Substitutions in a nanobody directed at a GYD family protein

A glutamate on a helix of the target, a GYD family protein, sat at the centre of the site, approached by every binding loop of a 125-residue nanobody. All structures and effects on binding described here were computed, not measured.

Target sequence: MAMYLILTRLEPTAVSDPAELKTIAETVKAKIKERCPSVDWKDSYATLGQFDVIDLVESDDPKEVERAAMIIRSYGHGSTETLLATPWKEFLEAM

Starting nanobody: QVQLVESGGGSVQAGGSLRLSCAASGNTGSLFKMGWFRQGPGKEREGVASIFVSSGITYYTDSVKGRFTISQDNAKNTIYLQMNSLKPEDTAMYFCAGGVNLWGNELDPSNYDYWGRGTQVTVSS

This is the structural model for those sequences.
Amino acid sequence: MAMYLILTRLEPTAVSDPAELKTIAETVKAKIKERCPSVDWKDSYATLGQFDVIDLVESDDPKEVERAAMIIRSYGHGSTETLLATPWKEFLEAM
Amino acid sequence: QVQLVESGGGSVQAGGSLRLSCAASGNTGSLFKMGWFRQGPGKEREGVASIFVSSGITYYTDSVKGRFTISQDNAKNTIYLQMNSLKPEDTAMYFCAGGVNLWGNELDPSNYDYWGRGTQVTVSS
Repeated sequence: MAMYLILTRLEPTAVSDPAELKTIAETVKAKIKERCPSVDWKDSYATLGQFDVIDLVESDDPKEVERAAMIIRSYGHGSTETLLATPWKEFLEAM
Repeated sequence: QVQLVESGGGSVQAGGSLRLSCAASGNTGSLFKMGWFRQGPGKEREGVASIFVSSGITYYTDSVKGRFTISQDNAKNTIYLQMNSLKPEDTAMYFCAGGVNLWGNELDPSNYDYWGRGTQVTVSS
């Protein structure tokens, strides 16, 4: 499986009520389970800086990762950037 | 820290109904999900029904769909399991569980962090 980082910027209105943020997260998770069944969601981080959330996912199907990112944008009230990631040690060993 | 207390178990005839309750206390704001699990004699604990506590989205194992309904009363930090059309194979110890992790299979016991002591449900033929 390949590793991806999905970097999300939340819209300002998405953080006005903590209860809404939990509901949005649960809704996004349910849609990803429905539409992207082969994506393995490894972890999620709230981050400081230019991004608000970083999701670590694994998949053999980049189209499912793109669908997951679209679901986050549509239901999660934010914008995303997606990075294909290789662990640094593994990258150096293949050189 | 979260404490879970089940109630409502008992004995009924096949075709009967029972309603289980699970009251949560402590740091309940940490929970993303709650659920009902059951363990029959000589069997592994299996997921029955679960609910995401903020959205109300529910999941059911196939063998209980259309017969069991999970619900919640957030003002009381309580979930319920309405069990209708009970069958002898529903006989088990039923456990309430709470999970702090959003991800993972919602009916997999390994994705839950807090457990009640269980309440016995016995369905006679």

Numbering is sequential along each chain and follows no antibody scheme. In CDR1, the backbones of Gly29 and Leu31 hydrogen-bonded to target Lys22, and Phe32 lay against that lysine and the central glutamate, Glu26. CDR2 followed the target helix from Lys22 to Lys33. CDR3 gathered around target Lys29, with its Trp103 reaching Trp41 and Ser44 in the target's strand region.

The variant containing Phe52 to Tyr and Tyr59 to Val, both in CDR2, was predicted to bind more loosely than the starting design. Phe52 had rested against target Glu26 and Lys29, and Tyr59 against target Lys33. No reliable pose emerged, and the added hydroxyl could not be judged apart from the lost ring. Neither substitution was kept.

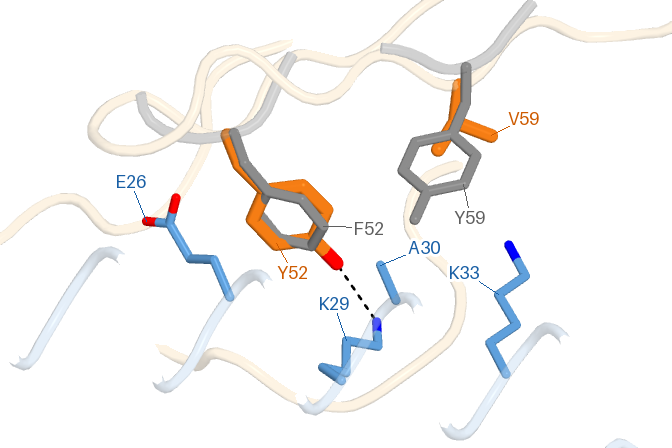
Phe52 to Tyr and Tyr59 to Val, with old side chains in gray, new ones in orange, and target Glu26, Lys29, Ala30 and Lys33 in blue. Throughout, dashed lines are the polar contacts of just the one model drawn; the text follows the consensus of the predictions, so the two can differ.

After Phe32 to Asn in CDR1 and Ser55 to Gln in CDR2, the modelled binder held the target less tightly than the starting design did. The pair removed a ring from target Lys22 and Glu26 and lengthened a side chain that had hydrogen-bonded to Glu26. Either could have been responsible, and the new contacts were uncertain. Both were dropped.

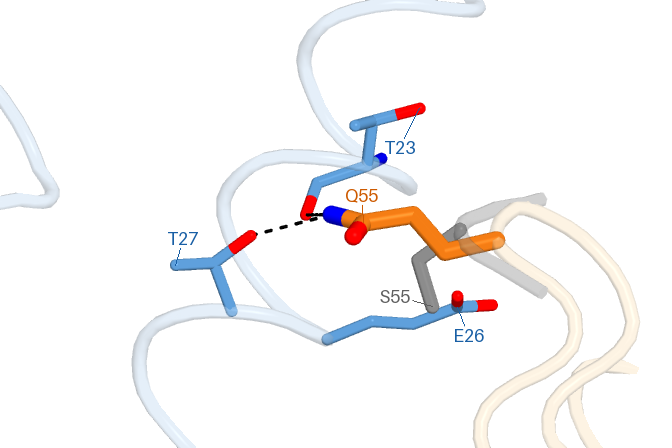
Ser55 to Gln, with target Thr23, Glu26 and Thr27.

With Ser55 to Arg and, in CDR3, Leu102 to Ile, the binder was predicted to underperform the starting design, which stayed in place. Leu102 had fitted against target Ala25, Glu26 and Lys29. Arginine can pair with glutamate, but its bulk, or isoleucine's branching near the backbone, may have spoiled the fit. Without a dependable pose, this remained conjecture.

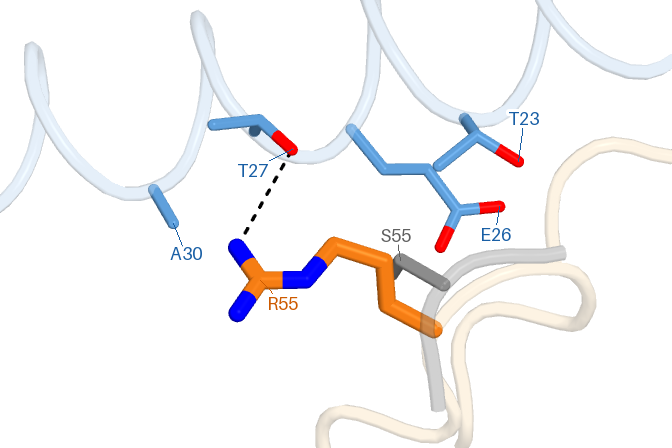
Ser55 to Arg, with target Thr23, Glu26, Thr27 and Ala30.

Glu106 to Thr in CDR3 undermined the computed interaction and was discarded. Glu106 had formed salt bridges with target Lys29 and Lys33. The variant could not be placed with confidence, but a short, neutral threonine cannot make such bridges, so lost charge pairing was the likely cause.

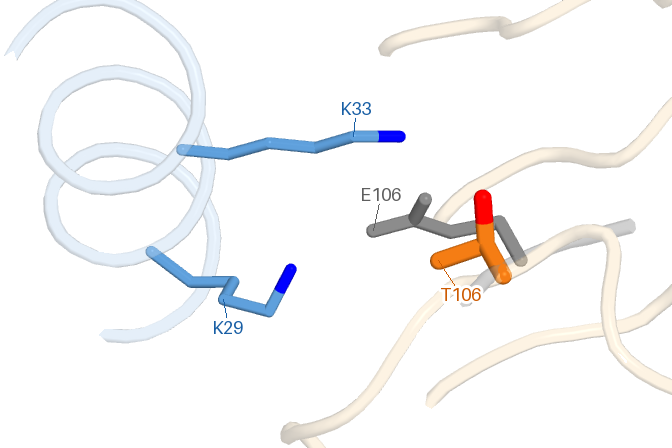
Glu106 to Thr, with target Lys29 and Lys33.

The outcome of Ser55 to Gly was a predicted loss of binding relative to the starting design. Ser55 had engaged target Glu26 through both backbone and side chain. Glycine removed the side chain and may have made the loop too flexible, although the pose was too uncertain to tell. Serine stayed.

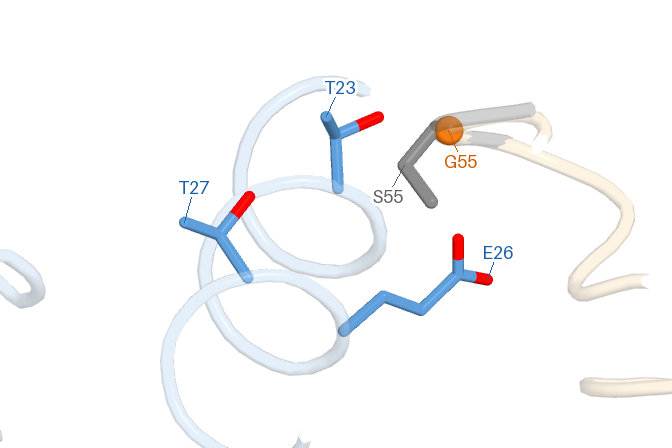
Ser55 to Gly, with target Thr23, Glu26 and Thr27.

Introduced into CDR1, Gly29 to Glu was neutral for predicted binding. The backbone hydrogen bond to target Lys22 persisted, and the new carboxylate formed no salt bridge with that lysine. A contact made through the main chain apparently tolerated the added side chain without profiting from it. The starting design remained the best design so far.

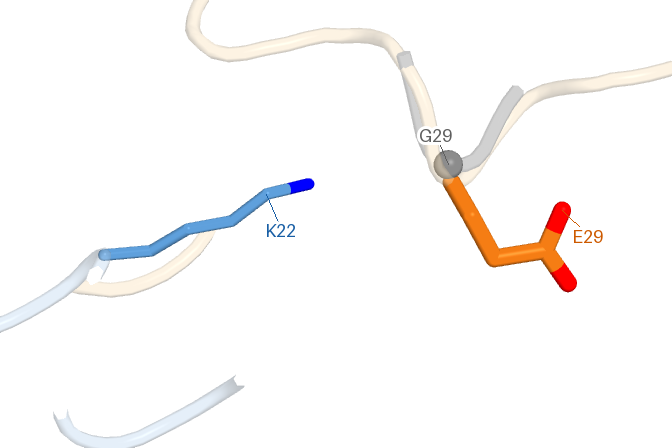
Gly29 to Glu, with target Lys22.

The sequence containing Tyr59 to Gln was computed to bind more loosely than the starting design and was set aside. Tyr59 had lain against target Lys33. An aromatic ring offers a broad surface to lysine's hydrocarbon stem, which flexible, polar glutamine probably could not match, though no trustworthy pose was available to confirm it.

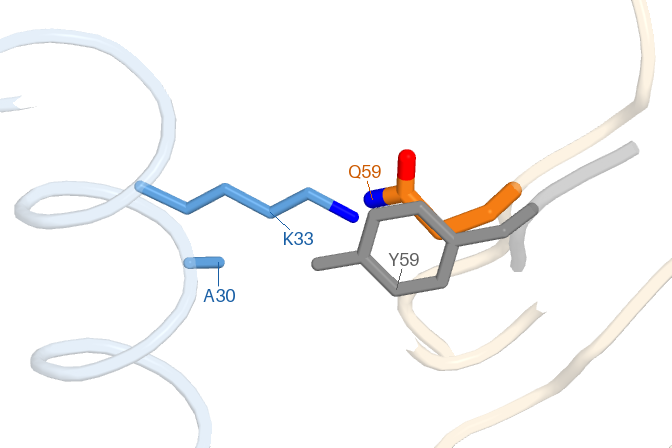
Tyr59 to Gln, with target Ala30 and Lys33.

After Ser54 to Asn in CDR2, the binder was predicted to hold the target more tightly than the starting design did. Serine had touched target Lys22 and Thr23 and made a backbone hydrogen bond to Glu26. Asparagine kept that bond, adding a side-chain hydrogen bond to Glu26 and a backbone-mediated one to Thr23. Its longer reach and amide donor seemed to suit the carboxylate. This became the best design so far.

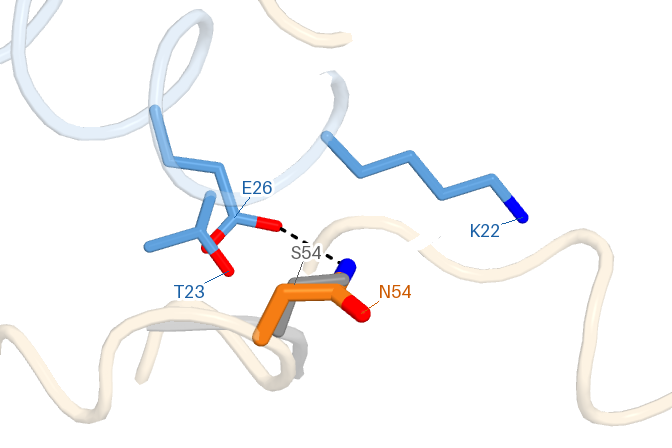
Ser54 to Asn, with target Lys22, Thr23 and Glu26.

Asn105 to Asp and Asn111 to Asp were assessed together in CDR3, and the modelled binder outperformed the best design so far. Position 105 only grazed target Lys33 before and after, and position 111 had no lasting target contact, so direct contacts did not explain the gain. Extra negative charge may have complemented the lysine-rich site, but neither substitution could be credited alone. Both were carried forward.

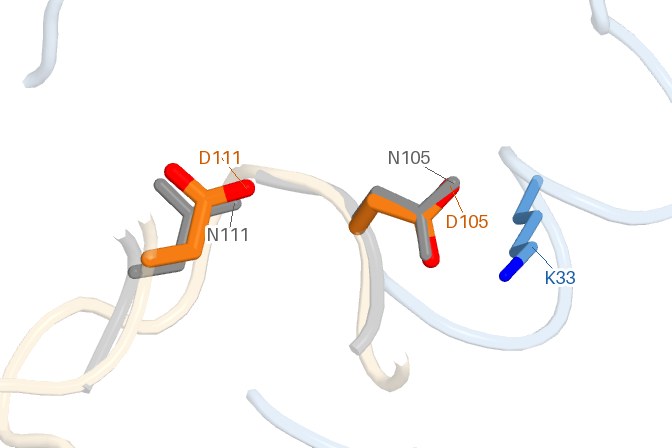
Asn105 to Asp and Asn111 to Asp, with target Lys33.

Ser55 to Ala left the predicted interaction essentially undisturbed. Alanine lost the side-chain hydrogen bond to target Glu26 but kept the backbone one. The hydroxyl therefore looked dispensable, at least with Asn54 also bonding to that glutamate. Alanine may have restrained the loop better than glycine had, although the two were tried in different backgrounds. Serine was retained.

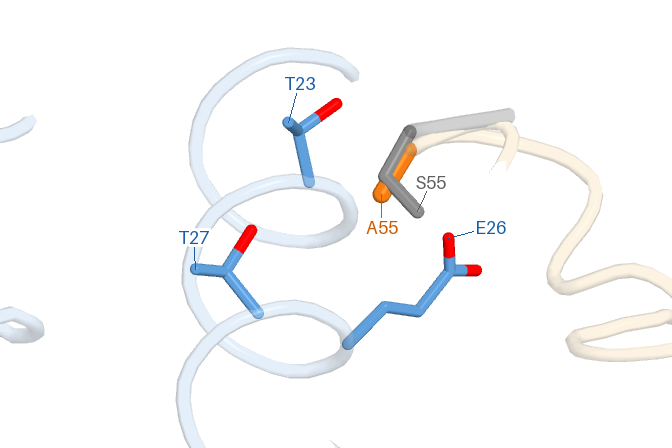
Ser55 to Ala, with target Thr23, Glu26 and Thr27.

The outcome of Asp105 to Tyr was a large loss of computed binding against the best design so far. Aspartate had only brushed target Lys33, and tyrosine made no persistent contact, a difference too small to account for the result. Lost negative charge or a bulky ring disturbing CDR3 could have contributed. Asp105 stayed.

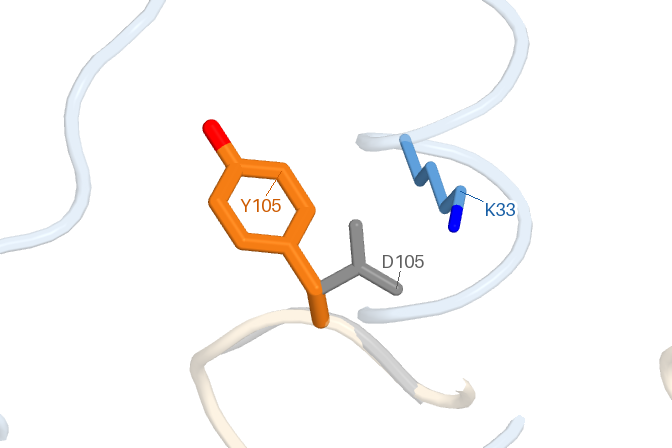
Asp105 to Tyr, with target Lys33.

Introduced together, Phe32 to Ser and Tyr59 to Leu were a major setback for predicted binding and were not kept. Ser32 lost the packing against target Lys22 and scarcely reached Glu26, while Leu59 only skimmed target Lys33. Aromatic cover had gone from both ends of the helical site, and the share of each substitution was unresolved.

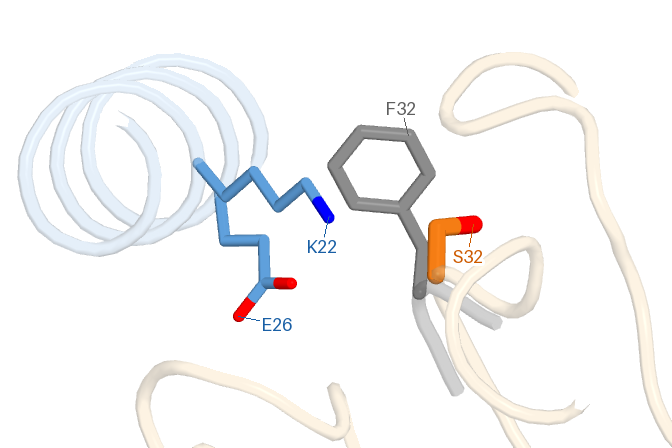
Phe32 to Ser, with target Lys22 and Glu26.

The variant containing Phe32 to Lys was predicted to bind far more loosely than the best design so far. The new lysine made only glancing contact with target Glu26, with no salt bridge. Packing against target Lys22 vanished, as did the backbone hydrogen bond from binder Gly29 to that residue. This single substitution suggested that the ring also helped seat CDR1, and phenylalanine was retained.

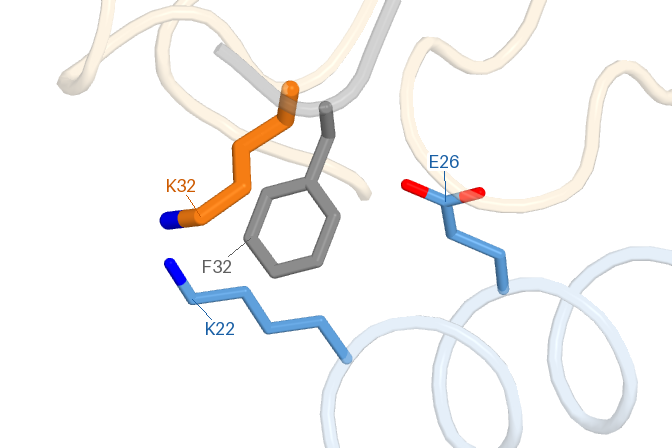
Phe32 to Lys, with target Lys22 and Glu26.

After Asn54 to Ser, the modelled binder held on more loosely than the best design so far. The reversion gave up the side-chain hydrogen bond and packing with target Glu26, along with the backbone-mediated bond to Thr23. Asparagine's advantage thus persisted alongside the CDR3 aspartates, and it stayed.

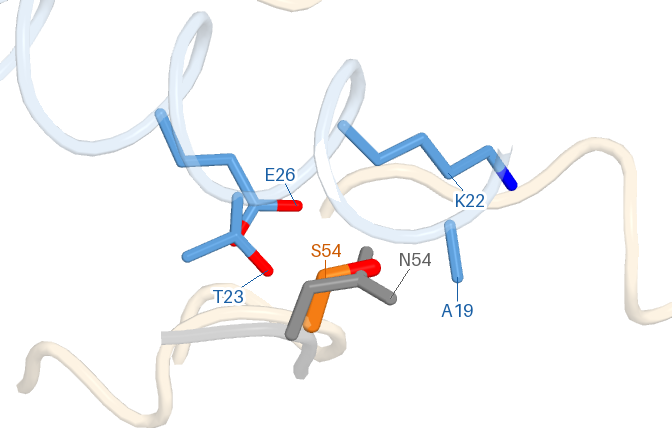
Asn54 to Ser, with target Ala19, Lys22, Thr23 and Glu26.

With Lys33 to Thr in its own CDR1, the binder was predicted to outperform the best design so far. Neither residue made sustained contact with the target, but binder Leu102 gained a backbone hydrogen bond to target Lys29. The effect was probably indirect: threonine may have let CDR3 settle, or removing a positive charge may have eased repulsion from the target's lysines. The substitution was carried forward.

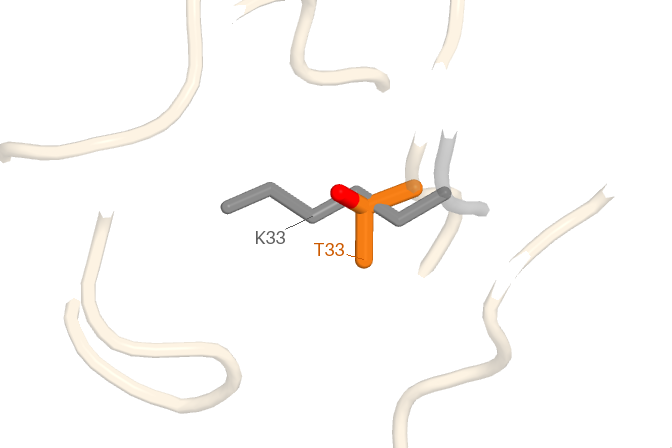
Binder Lys33 to Thr, with no target residue near enough to be drawn.

Leu102 to Gly severely undermined the computed interaction and was rejected. The backbone bond to target Lys29 survived, but the side-chain packing against Ala25, Glu26 and Lys29 was gone. Binder Phe32 exchanged its contact with target Lys22 for one with Lys29, and binder Tyr59 came away from target Lys33. Leucine appeared to fill a central space and keep the surrounding contacts aligned.

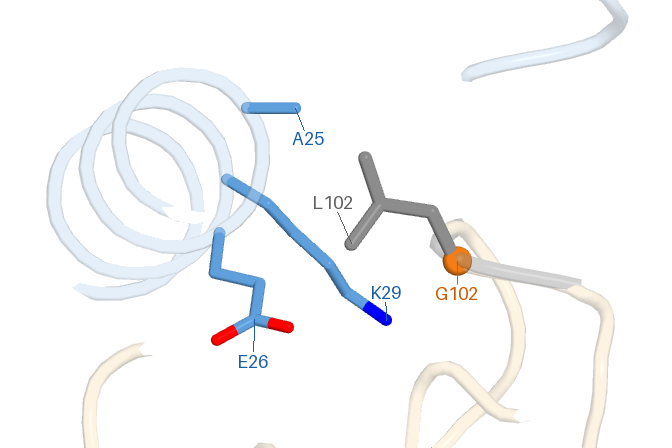
Leu102 to Gly, with target Ala25, Glu26 and Lys29.

The best design overall carried Lys33 to Thr, Ser54 to Asn, Asn105 to Asp and Asn111 to Asp. Its predicted binding was far better than that of the starting nanobody, and its interface was modelled with confidence.

Final sequence: QVQLVESGGGSVQAGGSLRLSCAASGNTGSLFTMGWFRQGPGKEREGVASIFVNSGITYYTDSVKGRFTISQDNAKNTIYLQMNSLKPEDTAMYFCAGGVNLWGDELDPSDYDYWGRGTQVTVSS

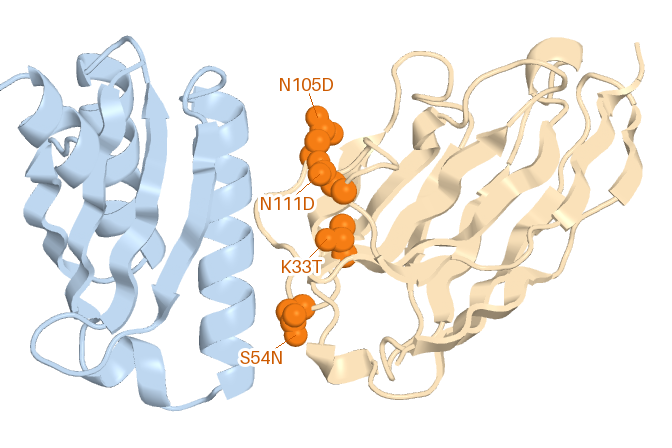
The final complex, with the target in pale blue, the binder in pale orange and the side chains that differ from the start as orange spheres.

Against this target, the predictions favored nonpolar cover along the helix: binder Phe32 over target Lys22 and Glu26, Leu102 against target Ala25, Glu26 and Lys29, and aromatic Tyr59 beside target Lys33. Binder Phe52, Ile57 and Trp103 also lined the interface, but none was varied alone. Polar partners completed the fit, with an asparagine at binder position 54 for target Glu26, a small serine or alanine at 55, and a glutamate at 106 for target Lys29 and Lys33.

Away from the main contacts, the predictions favored threonine over lysine at binder position 33 and the aspartate pair at 105 and 111, consistent with a preference for a less positive binder. They argued against replacing the rings at 32 and 59, placing glycine at 55 or 102, neutralizing 106, or putting tyrosine at 105. Simply setting an opposite charge near a charged target residue, as at binder positions 29 and 32, brought no predicted gain.